User: The target is an archaeal DUF424 domain-containing protein, possibly just one domain of it: MNMRKWGRCVLLATCDAELLGKILREGKIVFEVREEFFKGSKVSVDEAIDLMKQSTIVNMVGQNIVGKAIERGLIHPEAVLRISGVPHAQIVKM

The starting binder is a nanobody: QVQLVETGGGSVQAGDSLTLSCAASERLLDDYDMGWYRQVPGKEREPVAALGPFGLLRNYADSVEGRFTISRDNAKNTMYLRMSSLKPEDTAVYYCAARDIRSPSGEYDYWGQGTQVTVSS

Where does it sit on the target?

Advisor: The modelled site is mostly strands, with nearby loops and a helix bearing Phe37 and Phe38. The nanobody's CDR2 loop lies along target Val30 to Glu32, with further contacts from CDR1, CDR3 and the framework. Numbering is sequential along each chain and follows no antibody scheme. All structures and binding effects here are computed, not measured.

User: Would you expect Arg99Lys in CDR3 to loosen the binder's hold?

Advisor: No, it is predicted to tighten it, and Lys99 is carried forward. Neither residue makes steady contact with the target, and binder Glu65 loses a hydrogen bond to the backbone of target Lys28, so the contacts don't explain the gain.

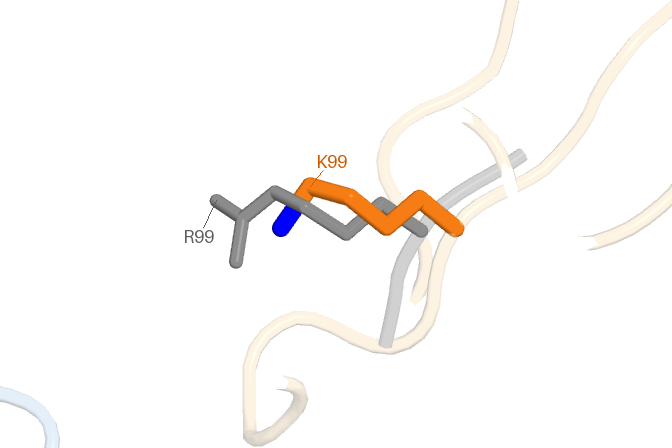
Arg99Lys, with the old side chain gray and the new one orange; target residues, blue in close-ups, are too distant to appear here. Throughout, dashed lines are the polar contacts of just the one model drawn; the text follows the consensus of the predictions, so the two can differ.

User: Is the Arg102Leu candidate worse at binding than the best design so far?

Advisor: No, their predicted binding is comparable, so Arg102 stays. This CDR3 arginine grazes target Ile57, Val92 and Met94. Leucine only brushes the latter two, apparently too lightly to benefit from being hydrophobic.

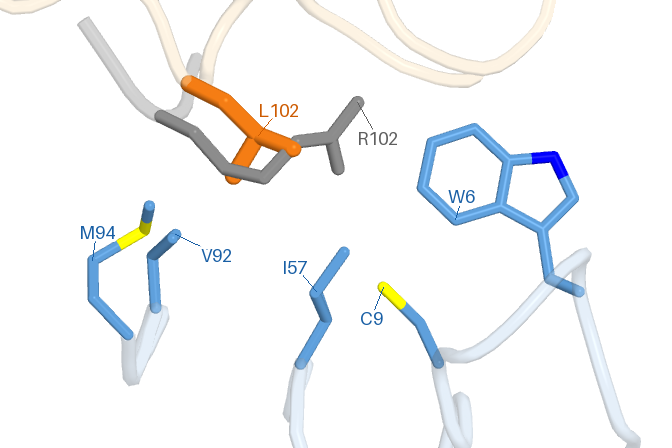
Arg102Leu, with target Trp6, Cys9, Ile57, Val92 and Met94.

User: Suppose someone swaps in Leu56Ile and Asn59Val in CDR2. Is that an upgrade?

Advisor: No, it is a large predicted downgrade, and both are dropped. Binder Leu56 nestles among target Phe31, Arg34, Phe37, Phe38 and Asn59, while the binder's own Asn59 skims target Lys28 and Ile29. The candidate cannot be placed reliably, so its contacts are unknown, and neither substitution can be blamed alone.

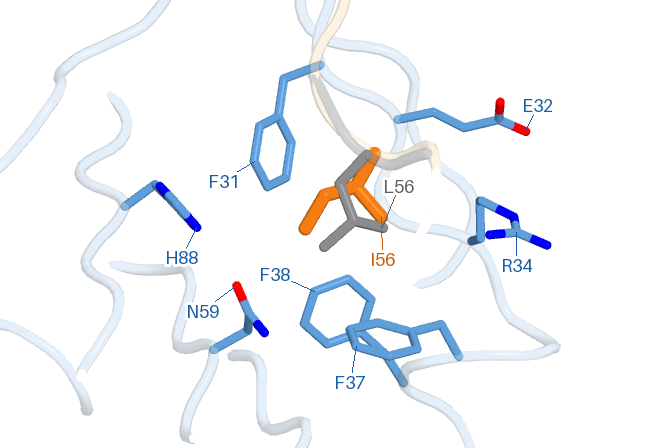
Leu56Ile, with target Phe31, Glu32, Arg34, Phe37 and Phe38.

User: Would Phe54Ser in CDR2 likely compromise the hold?

Advisor: Yes, severely, according to the prediction, so Phe54 stays. Its ring rests against target Leu11, Phe37 and Ile57, and its backbone hydrogen-bonds to target Arg34. With serine, no dependable binding arrangement emerges, plausibly because a small polar group cannot cover that hydrophobic patch.

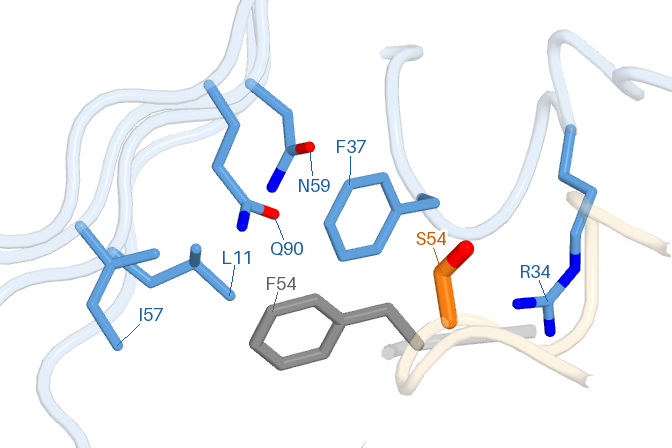
Phe54Ser laid onto the earlier design's pose, with target Leu11, Arg34, Phe37 and Ile57.

User: Does Arg102Phe weaken or strengthen binding?

Advisor: It strengthens predicted binding and joins the best design so far. Where arginine only grazes the surface, phenylalanine settles against target Cys9, Thr56, Ile57, Val92 and Met94. A broad ring may cover this largely nonpolar patch in a way leucine cannot.

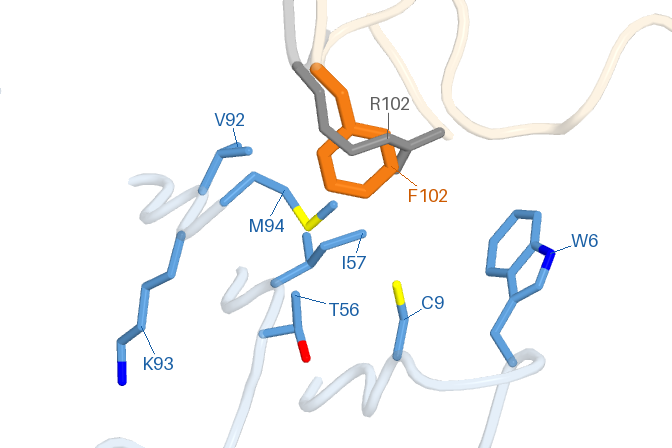
Arg102Phe, with target Cys9, Thr56, Ile57, Val92 and Met94.

User: Do Phe54Ala and Leu56Phe together give the target a stronger partner?

Advisor: No, a far weaker one is predicted, and neither is kept. The candidate has no trustworthy placement. Alanine removes the ring that meets target Trp6, Leu11, Phe37 and Ile57, while phenylalanine may crowd the space leucine fills by target Phe31 and Phe38. Either or both could be responsible.

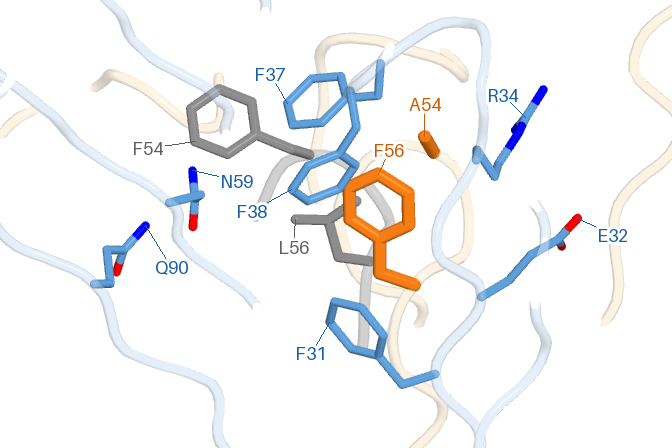
Leu56Phe and Phe54Ala, with target Phe31, Arg34, Phe37 and Phe38.

User: Would you expect Pro53Ser with Leu57Phe, both in CDR2, to loosen the hold?

Advisor: Yes, the modelled hold loosens, so both are discarded. Serine hydrogen-bonds to target Gln90, which proline hardly reaches. Phenylalanine keeps leucine's contacts with target Phe31 and Leu81 and adds Ile29, Ile83 and His88. However, binder Arg58 loses its salt bridge to target Glu32, so the added contacts may come at the expense of the loop's fit.

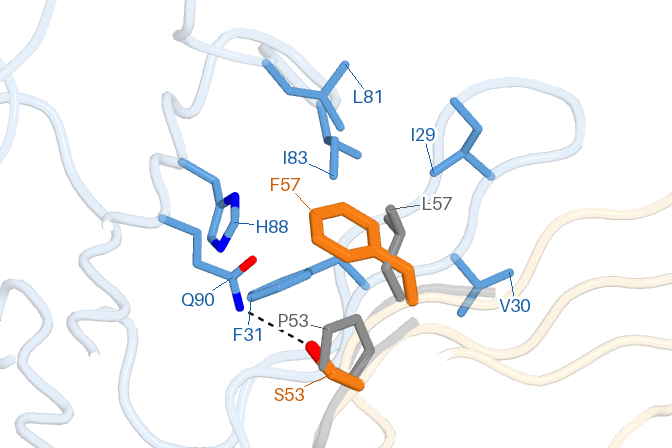
Leu57Phe and Pro53Ser, with target Ile29, Phe31, Leu81, Ile83, His88 and Gln90.

User: Is a candidate with Gly55Ile and Ile101Leu worse at binding than the best design so far?

Advisor: Yes, it is predicted to be worse, and it is set aside. Gly55 in CDR2 lightly touches target Arg34, and Ile101 in CDR3 leans on target Ile57 and Val92. The candidate's position is uncertain. A hydrophobic group beside the arginine could be unfavorable, as could the altered branching at 101.

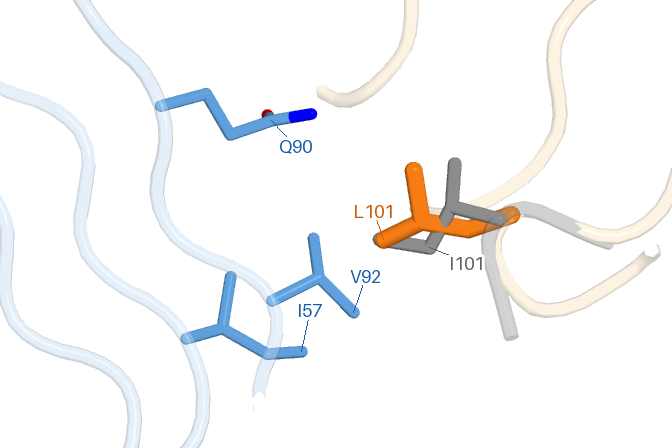
Ile101Leu, with target Ile57, Gln90 and Val92.

User: Suppose the binder takes Leu56Glu and Asn59Leu. Would that be an upgrade?

Advisor: No, the computed result is a steep downgrade, and neither is retained. No reliable complex emerges. Burying a charge among the target phenylalanines that surround binder Leu56 would probably be costly, though replacing binder Asn59, near target Lys28 and Ile29, may also matter.

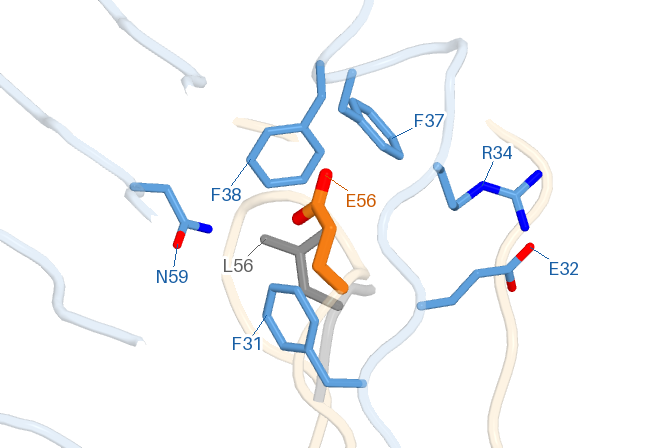
Leu56Glu, with target Phe31, Glu32, Arg34, Phe37 and Phe38.

User: Would Pro53Ala with Gly55Glu likely compromise the hold?

Advisor: Unlikely; the hold is expected to tighten, and both are carried forward. Alanine gives up proline's faint contact with target Gln90. Glutamate lies against target Arg34 and forms a salt bridge that glycine cannot, while binder Glu65 gains contact with target Gly27. The charge pairing is a plausible cause, but this candidate doesn't isolate it.

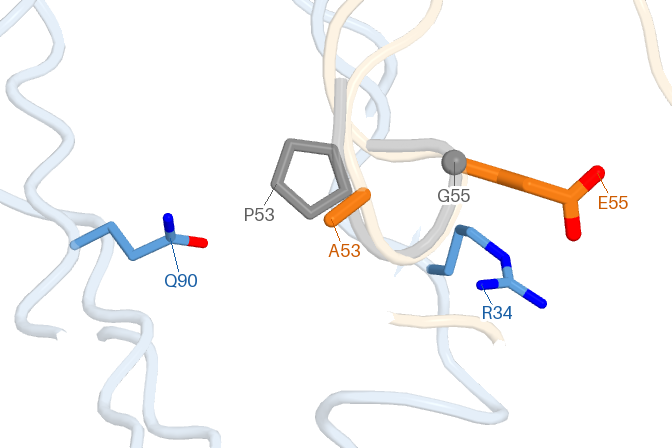
Gly55Glu and Pro53Ala, with target Arg34 and Gln90.

User: Do Leu29Pro and Asp31Thr in CDR1 weaken or strengthen binding?

Advisor: Together they strengthen modelled binding, and both are kept. Position 29 has no lasting target contact either way. Asp31 rests on target Trp6, whereas threonine only skims Trp6 and Ile57. Binder Phe54 also loses touch with Trp6, and binder Glu55 loses its salt bridge, so the contacts leave this gain unexplained.

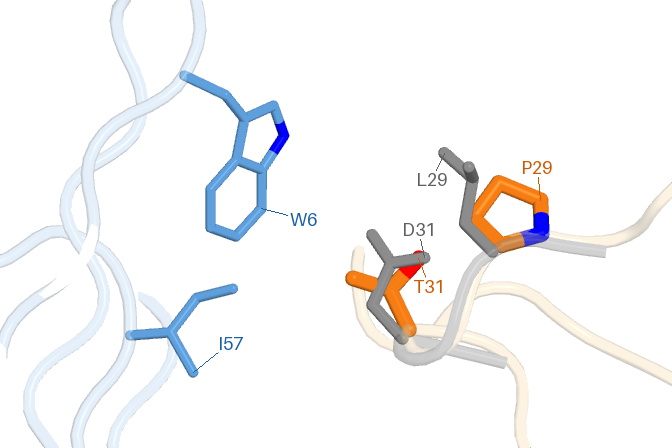
Asp31Thr and Leu29Pro, with target Trp6 and Ile57.

User: Do Phe102Arg and Asp109Ala in CDR3 give the target a stronger partner than the best design so far?

Advisor: Yes, a stronger one is predicted, and both are adopted. The restored arginine keeps contact with target Ile57 but gives up the ring's contacts with Thr56, Val92 and Met94. Position 109 makes no steady contact before or after, and binder Glu55 regains its packing against target Arg34. Since phenylalanine beats arginine in the earlier comparison, Asp109Ala or the changed background may account for the gain.

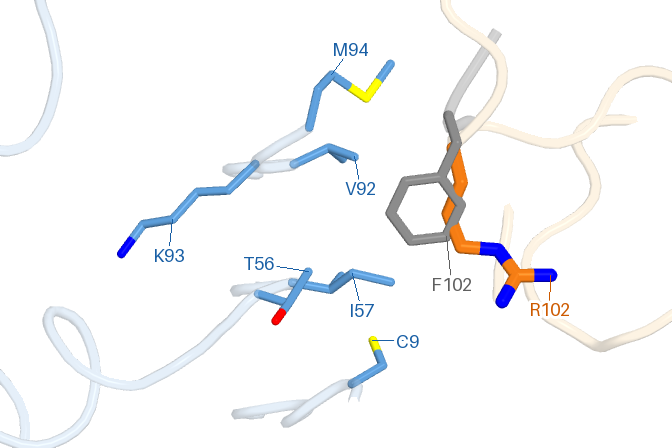
Phe102Arg, with target Thr56, Ile57, Val92 and Met94.

User: Would you expect Leu57Ile with Ser103His to loosen the hold?

Advisor: Yes, the predicted hold loosens greatly, so neither stays. Isoleucine keeps target Phe31 but loses Leu81, and histidine in CDR3 loses serine's slight touch on target Met94. Binder Glu55 and Leu56 also stop packing against target Arg34. Branching nearer the backbone may shift CDR2, although the histidine's share is unknown.

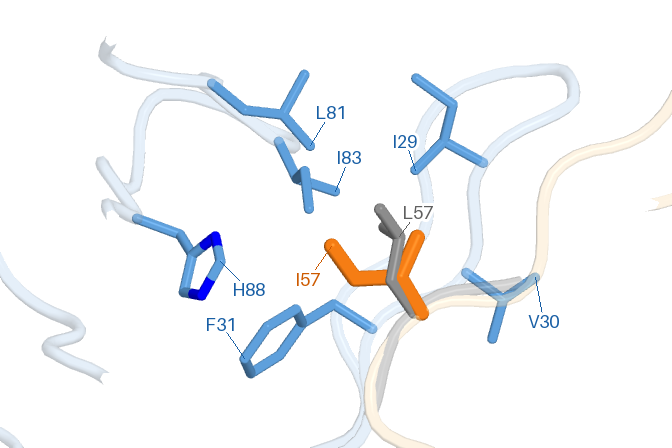
Leu57Ile, with target Ile29, Phe31, Leu81 and Ile83.

User: Is the Glu55Gly candidate worse at binding than the best design so far?

Advisor: Yes, its computed binding is worse, so Glu55 remains. Glutamate lies along target Arg34, which glycine scarcely reaches. This lone substitution shows that glutamate contributes to the prediction even without a steady salt bridge, probably through packing and general charge attraction.

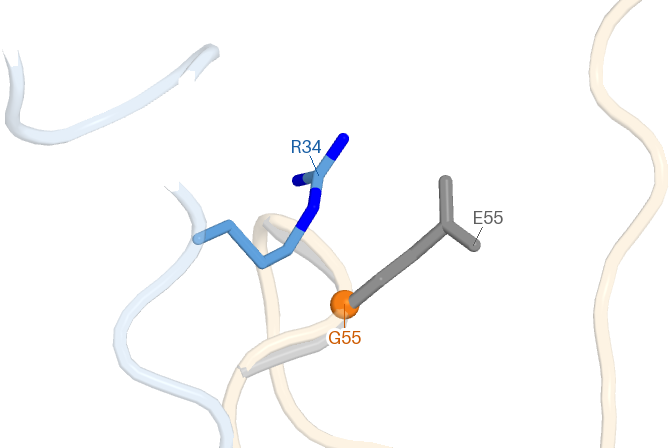
Glu55Gly, with target Arg34.

User: Suppose Glu55Gly comes with Leu56Ile. Is that an upgrade?

Advisor: No, it is a predicted downgrade, and both are left out. Glycine only brushes target Glu32 and Arg34, while isoleucine keeps all of leucine's contacts, including the backbone hydrogen bond with target Glu32. Glu55Gly is a setback by itself, so isoleucine may be tolerated. That casts suspicion on Asn59Val in the earlier pairing, though the background differs.

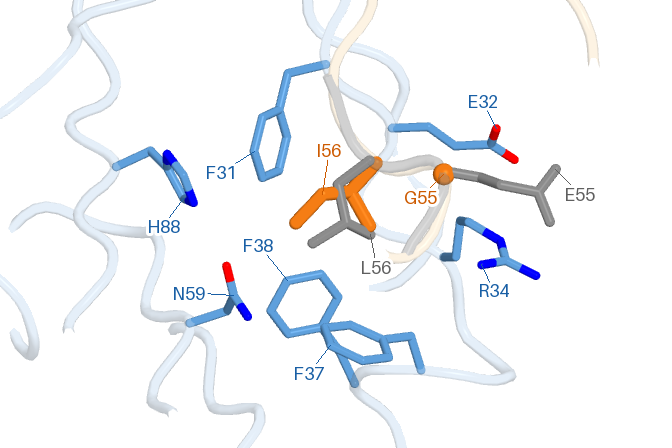
Leu56Ile and Glu55Gly, with target Phe31, Glu32, Arg34, Phe37 and Phe38.

User: Would Leu56Pro likely compromise the hold?

Advisor: Yes, a drastic loss is predicted, so Leu56 stays. The candidate finds no convincing position on the target. Proline lacks an amide hydrogen and constrains the backbone, so it probably disrupts both leucine's backbone pairing with target Glu32 and its fit among the phenylalanines.

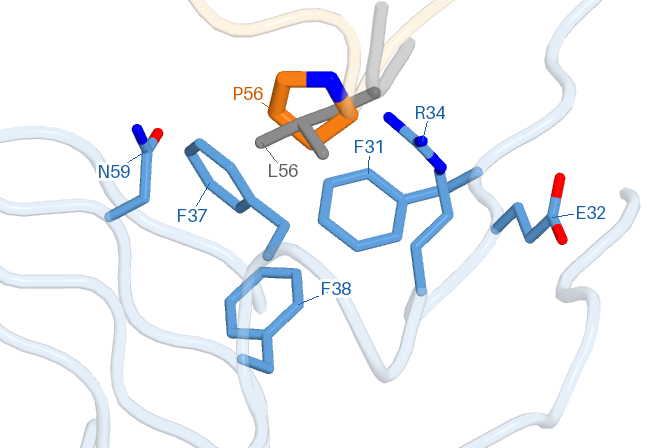
Leu56Pro, with target Phe31, Glu32, Arg34, Phe37 and Phe38.

User: Which design is best overall?

Advisor: It carries Leu29Pro, Asp31Thr, Pro53Ala, Gly55Glu, Arg99Lys and Asp109Ala, with position 102 back to arginine. It is predicted to bind far better than the starting design, and its interface is modelled with confidence.

Its sequence is: QVQLVETGGGSVQAGDSLTLSCAASERLPDTYDMGWYRQVPGKEREPVAALGAFELLRNYADSVEGRFTISRDNAKNTMYLRMSSLKPEDTAVYYCAAKDIRSPSGEYAYWGQGTQVTVSS

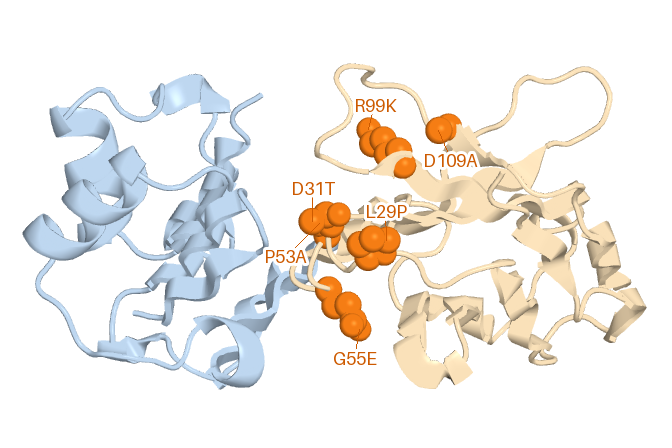
The whole final complex, with the target pale blue, the binder pale orange and side chains that differ from the start as orange spheres.

User: What does this target want from a binder?

Advisor: The predictions favor an interface built on CDR2. Aromatic Phe54 covers target Leu11, Phe37 and Ile57; aliphatic Leu56 fits among target Phe31, Phe37 and Phe38; and Leu57 spans target Phe31 and Leu81. At binder position 55, glutamate is favored over glycine beside target Arg34.

Backbone hydrogen bonds join binder Leu56, Arg58 and Tyr60 to target Glu32, Val30 and Lys28 respectively, and binder Asp62 forms a salt bridge with that lysine, though positions 58, 60 and 62 go untested. In CDR3, Ile101 meets target Val92, and position 102 can hold phenylalanine or arginine, depending on the rest of the design. Positions without steady contact, such as 99, can also matter.

The predictions argue against serine at binder position 54 and proline at 56. From paired substitutions, and so less certainly, they also disfavor alanine at 54, isoleucine at 55, glutamate or phenylalanine at 56, isoleucine or phenylalanine at 57, and hydrophobic replacements at 59. Overall, they favor preserving CDR2's hydrophobic fit and backbone pairing over simply adding contacts.